User: Here are a target, arsenate reductase from Actinomycetota, and a 64-residue minibinder.

Target: MTTNDEVTGPSWVPEACTLPTAQRPLRLAEFDDLFATMLVGQQRATPTRLRWQLAPAAEATARDLIGRESMCCSFFTFTLAPAGGNGVELEVQVPAGHIDVLDALAARAAAGMAA

Starting binder: SNMTREEVEEEVRVLRRRIRYFIRVYRMYKAAGDSGEIREVLRLLAEKIRELIREYRYYKRMLQ

Here is the predicted structure of the unmutated complex.
Amino acid sequence: MTTNDEVTGPSWVPEACTLPTAQRPLRLAEFDDLFATMLVGQQRATPTRLRWQLAPAAEATARDLIGRESMCCSFFTFTLAPAGGNGVELEVQVPAGHIDVLDALAARAAAGMAA
Amino acid sequence: SNMTREEVEEEVRVLRRRIRYFIRVYRMYKAAGDSGEIREVLRLLAEKIRELIREYRYYKRMLQ
């Protein structure tokens, strides 16, 4: 019998980068707040690129949040740009090795819009 | 920059929704337990809520 049943789950290092453990629930709540209150739509442009359409009131909040996230998780590339209807578009890019992180973010964003 | 009255009113509406959301999150963690780790999470959530309330009051005053 040569079976090895060791199970390795997906790596979810990004939310644990340099952010202290006690601060992670607040950071997750801040993204969920953005999704539930300000997210108008989302599109997966490529496996490594996700685009969020945000309400006009979201710009300052989004800029502050992604600035802080970039400091603790440098593999994210965030791009904030004007969009139609006075809204803003936020694009999130990750390296191919972190596509699971982007999948998780996309799922949370979809859940926020459904709420 | 200078905001219109409509922009200020929208900020107030958004901040009210966000404050309610973070209070709901606070209540969820309070109900989940009484560990030292949960108490620290609650402290940080309370700080966030106070920050949002301060912003809310600032914009409310601009409408007067």

How does the binder sit?

Reply: Two of its helices lie against a largely helical site. Helix 1 sets R18, Y21 and F22 around the target's acidic D33. Helix 2 rests V41 and L44 on target P25 and Q23, while its K48 pairs with target E30. All structures and binding outcomes here are computed predictions, not measurements.

User: With this design as the parent, what does the binder mutation L44Y do?

Reply: L44 leans on target Q23, and tyrosine there ranks far lower. No reliable pose emerges, possibly because the long, hydroxyl-tipped ring fits poorly in leucine's place.

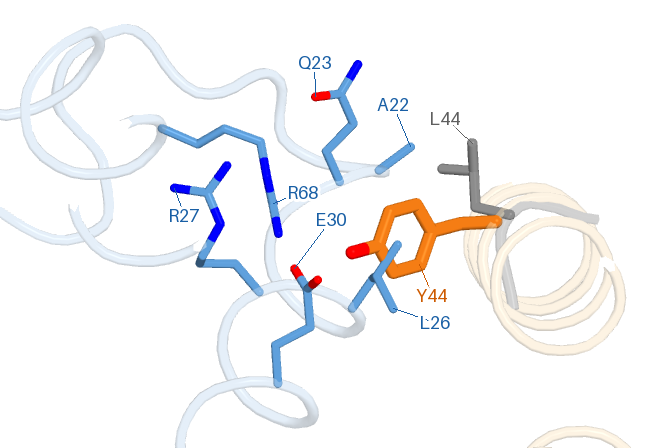
L44Y overlaid on the parent's pose near target Q23 and L26, with the old side chain gray, the new one orange and target residues blue. Only one of the repeated predictions is pictured each time, with dashes for its possible hydrogen bonds; some don't hold up in repeat predictions, and the text doesn't count them.

User: What about K48R?

Reply: K48 touches target L26 and forms a salt bridge with target E30, close to the target's positive R68. Arginine is predicted to bind far more weakly, with no dependable pose. Its bulkier charged group may be harder to accommodate beside a like charge.

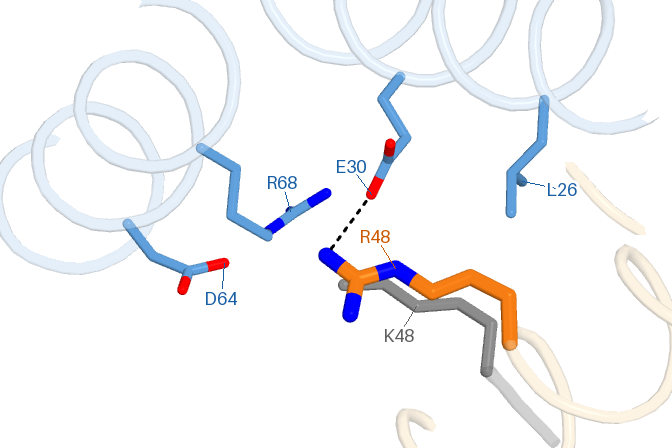
K48R with target L26, E30 and R68.

User: And L44D?

Reply: Replacing the leucine against target Q23 with aspartate comes out far behind in the prediction. The binder's placement becomes uncertain; a short, charged group probably cannot reproduce leucine's nonpolar packing.

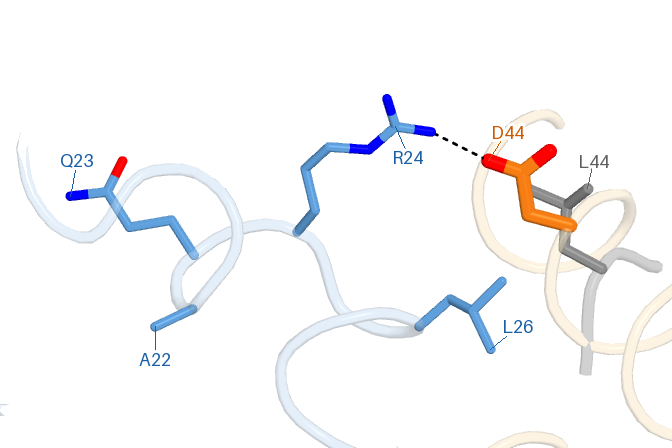
L44D with target A22, Q23 and L26.

User: How does R18T+Y29F fare?

Reply: On helix 1, R18 makes a salt bridge to target D33 and touches target M38, while Y29 meets target P25. The pair ranks far lower, without a trustworthy pose. Losing the salt bridge is a plausible cause, but this round cannot separate the mutations.

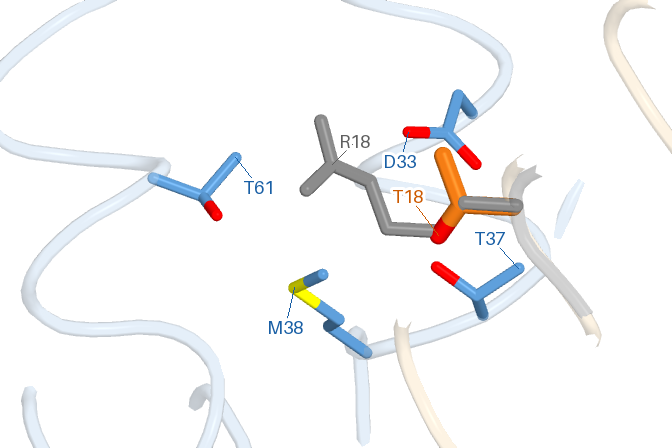
R18T overlaid on the parent's pose near target D33 and M38.

User: And R18M+E37K?

Reply: R18 pairs with target D33, whereas E37 on helix 2 only grazes target T21. The combination is predicted to be strongly deleterious and yields no clear placement. Methionine is long but uncharged, which again suggests a need for the salt bridge, though E37K may contribute.

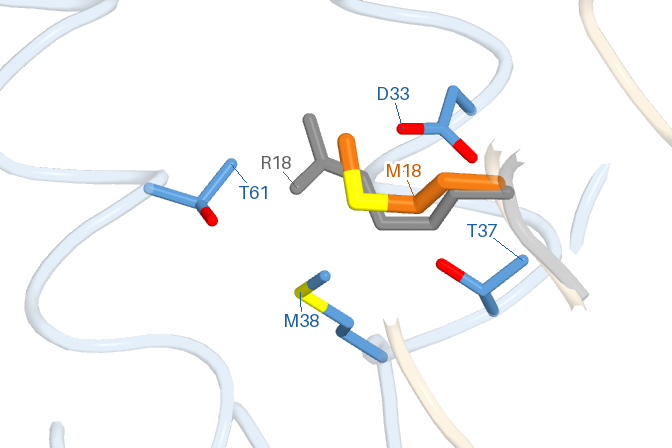
R18M overlaid on the parent's pose near target D33, T37 and M38.

User: What happens with Y21F?

Reply: Y21 lies over target A29 and D33. Phenylalanine ranks far higher, and this variant becomes the parent. The ring keeps those contacts and adds target D32 and A36. Binder E11 and V14 now reach target A57 and M38, respectively, while binder F22 leaves target L26. Dropping a hydroxyl that is costly to bury may let the helix settle better.

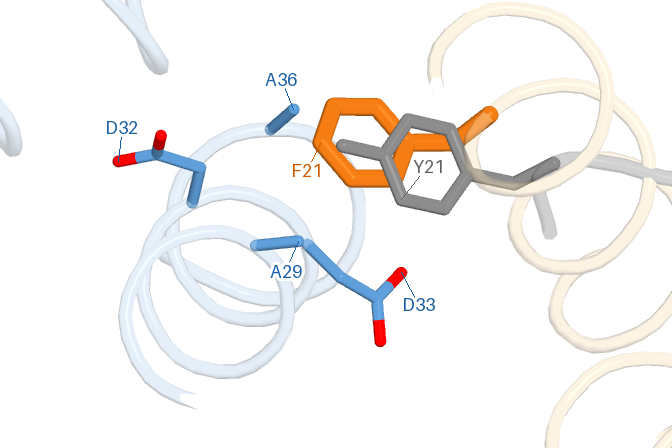
Y21F with target A29, D32, D33 and A36.

User: What does R18Y do on that parent?

Reply: R18 now touches target T37 and M38, pairs with target D33 and hydrogen-bonds to target T61. Tyrosine comes out far behind, with no credible pose. A rigid, neutral ring probably cannot sustain that polar network.

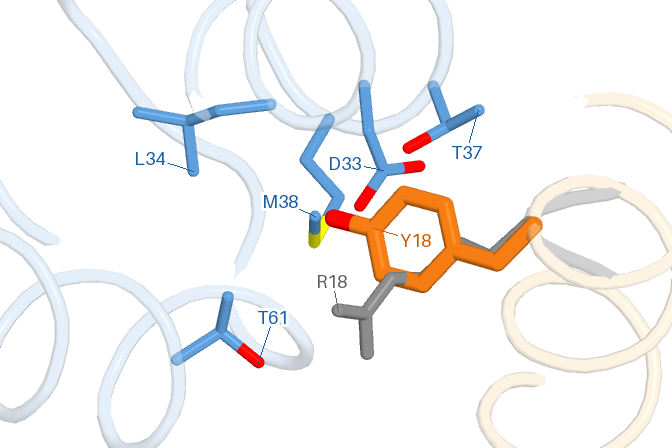
R18Y overlaid on the parent's pose near target D33, T37, M38 and T61.

User: How about F21K?

Reply: F21 covers target A29, D32, D33 and A36. Lysine is predicted to bind much more weakly. It merely brushes target A36, and the binder shifts, gaining helix 2 contacts but losing helix 1 contacts with target T37, M38 and A57. Despite its aspartates, this patch seems to prefer a nonpolar face to a positive charge.

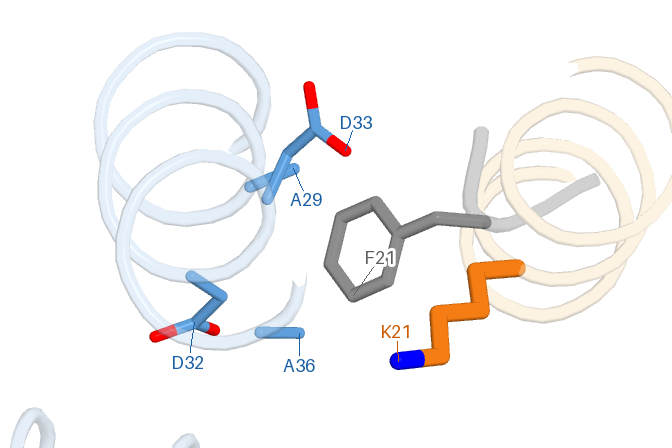
F21K with target A29, D32, D33 and A36.

User: And E11K+F21M?

Reply: E11 rests on target A57, and F21 spans that same patch. This variant ranks lower. In a shifted pose, K11 has no stable contact and M21 retains only target D33. Methionine may lack the ring's breadth, although the charge reversal could also matter.

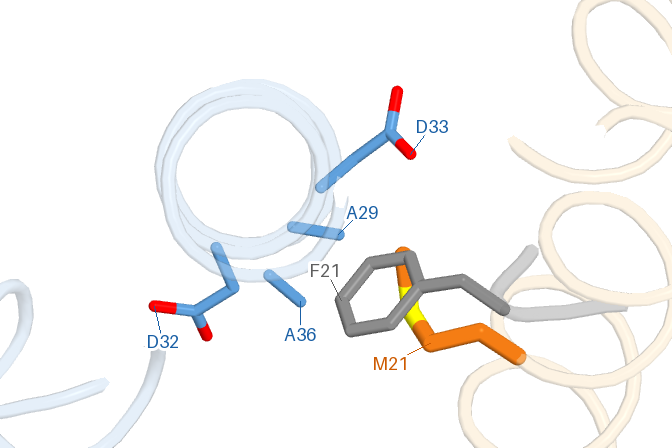
F21M with target A29, D32, D33 and A36.

User: What comes of R17K?

Reply: R17, on helix 1, hydrogen-bonds to the backbone of target T37. The mutation is predicted to be beneficial and joins Y21F in the parent. Lysine lies against target T37 without that bond. Its slimmer tip may fit more easily, though the contacts alone don't explain the gain.

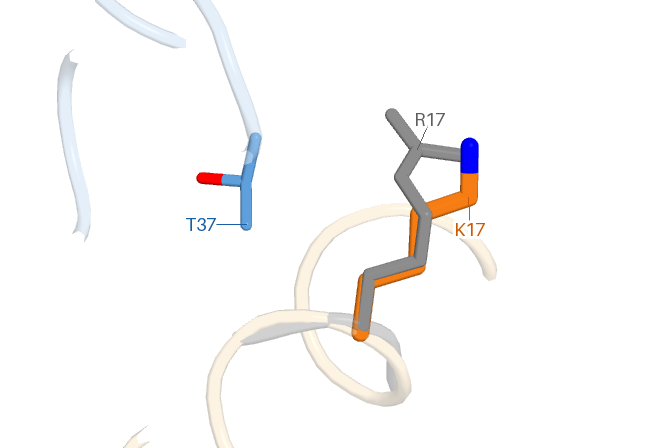
R17K with target T37.

User: What about F22D?

Reply: F22 sits against target A29, E30 and D33. Aspartate ranks far lower and leaves the pose unresolved. It removes the ring and puts a negative charge near acidic target residues, both probably costly.

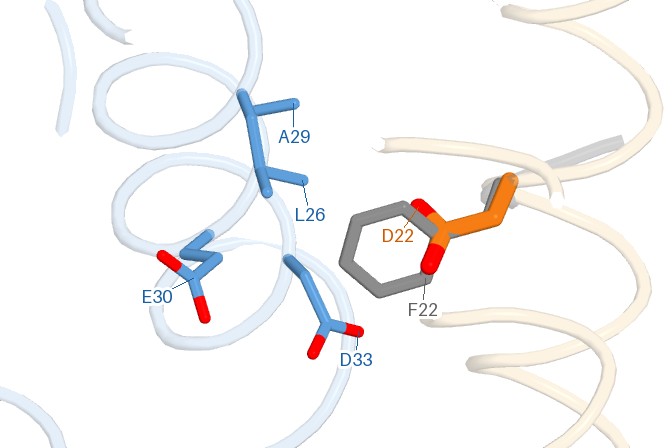
F22D overlaid on the parent's pose near target A29, E30 and D33.

User: And V25M+L42R?

Reply: V25 on helix 1 touches target A29; L42 on helix 2 has no consistent target partner. The pair is predicted to be neutral, so the parent stays. M25 still meets target A29, and R42 remains unengaged. Binder Y29 trades target P25 for T8, and binder K48 loses target L26, apparently with little net effect.

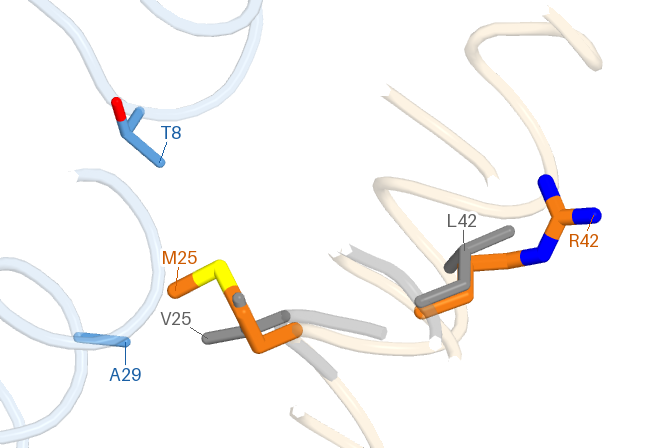
V25M+L42R with target T8 and A29.

User: How does F22A do?

Reply: This strips away the ring lying on target A29, E30 and D33. It comes out far behind, again without a reliable pose. Since alanine adds no charge, lost packing alone seems enough to undermine the interface.

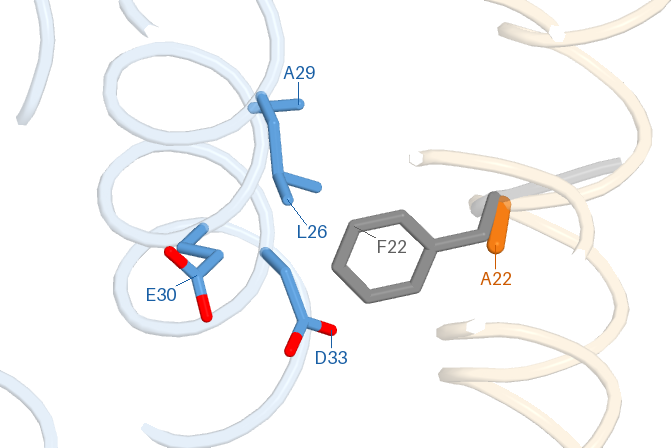
F22A overlaid on the parent's pose near target A29, E30 and D33.

User: What of Y29F+A31R?

Reply: Late in helix 1, Y29 touches target V7 and P25, while A31 makes no lasting contact. Together the mutations are predicted to be deleterious. F29 keeps the same partners and R31 finds none, so the contacts offer no explanation.

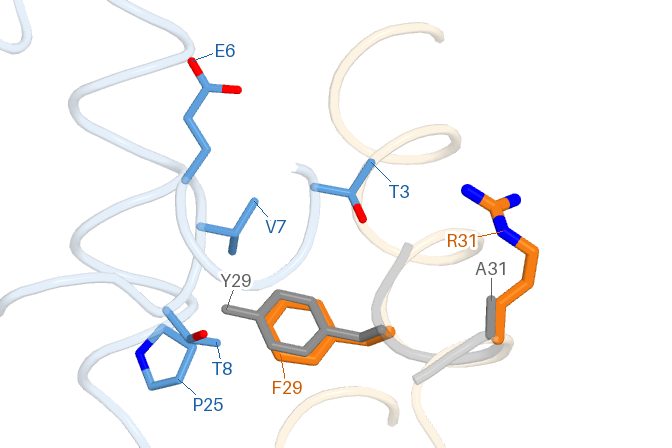
Y29F+A31R with target V7, T8 and P25.

User: And E11Q+M28K?

Reply: On helix 1, E11 meets target A57 and M28 skims target M1. The variant comes out ahead, and both mutations enter the parent. Q11 stays on target A57, while K28 has no persistent partner. A more positive binder may suit this acidic site, but neither mutation can be credited alone.

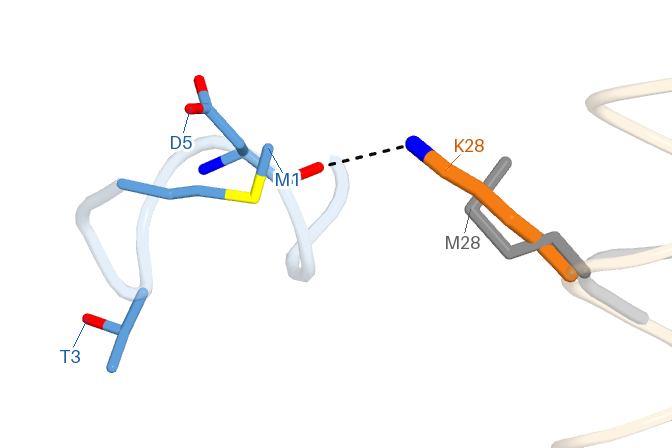
M28K with target M1, T3 and D5.

User: What does F22L do?

Reply: F22 still covers target A29, E30 and D33, and leucine is predicted to bind more weakly. It only grazes target A29 and D33. Binder F21 loses target A29, although binder L44 gains target L26. Being nonpolar seems insufficient here without the ring's reach.

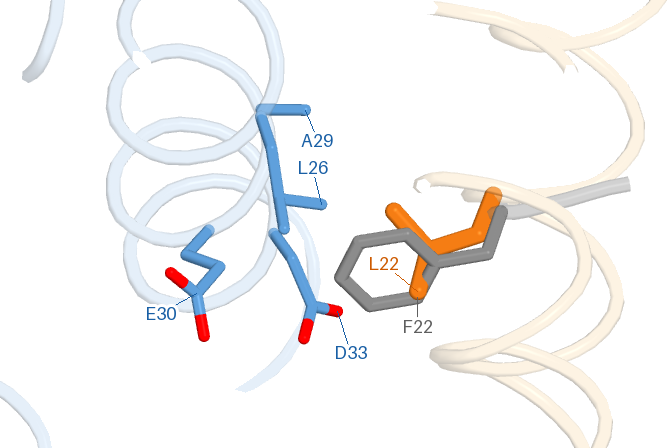
F22L with target L26, A29, E30 and D33.

User: How about V41I?

Reply: V41 rests on target P25. Isoleucine ranks about the same and is not kept. It makes the same contact, so its extra carbon apparently adds little.

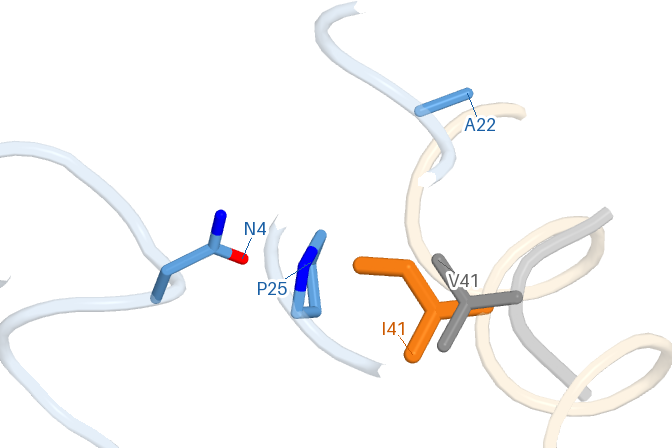
V41I with target A22 and P25.

User: And V41T+L44F?

Reply: V41 and L44 touch target P25 and Q23, respectively. This round's variant ranks lower. T41 adds a hydrogen bond to the backbone of target A22, and F44 spreads over target A22, Q23 and L26. However, binder K17 and F21 lose target T37 and A36, respectively, so the gains on helix 2 may come at helix 1's expense.

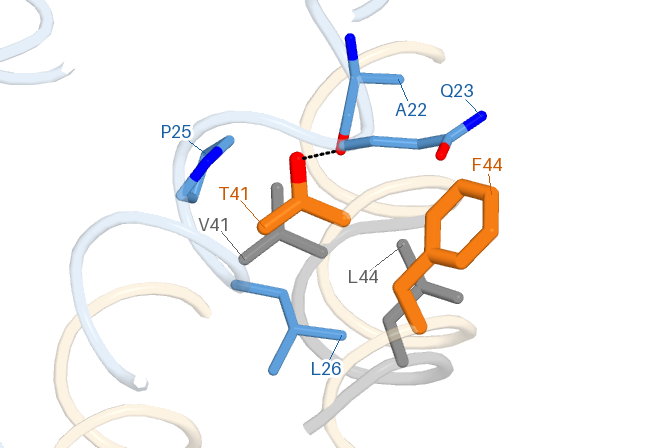
V41T+L44F with target A22, Q23, P25 and L26.

User: Which design ranks highest overall?

Reply: The one carrying E11Q+R17K+Y21F+M28K. It is predicted to bind far more tightly than the start, with a confidently modelled interface.

Its sequence: SNMTREEVEEQVRVLRKRIRFFIRVYRKYKAAGDSGEIREVLRLLAEKIRELIREYRYYKRMLQ

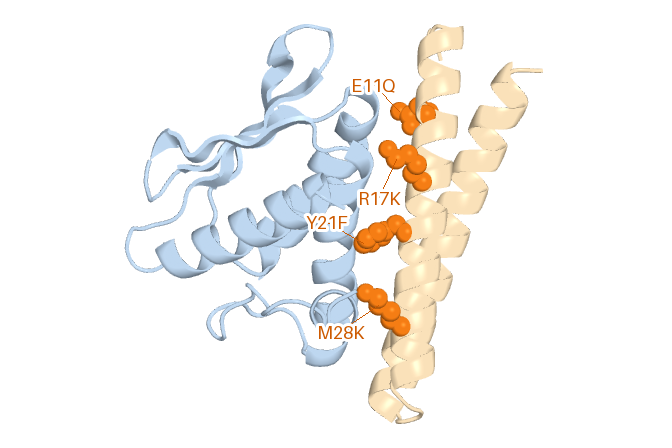
The final complex, with the target pale blue, the binder pale orange and side chains that differ from the start as orange spheres.

User: What does this target want from a binder?

Reply: The predictions favor a helix 1 core built around target D33: arginine at binder position 18 for the salt bridge and a hydrogen bond to target T61, and phenylalanines at 21 and 22 covering the target helix from A29 to A36. On helix 2, they favor leucine at 44 against target Q23 and lysine at 48 paired with target E30.

Around that core, they prefer lysine at binder position 17 and, as a pair, glutamine at 11 with lysine at 28. Either valine or isoleucine at 41 suits target P25.

They disfavor neutral replacements for binder R18, tyrosine or lysine at 21, smaller side chains at 22, tyrosine or aspartate at 44, and arginine at 48. They also caution against adding helix 2 contacts that loosen helix 1.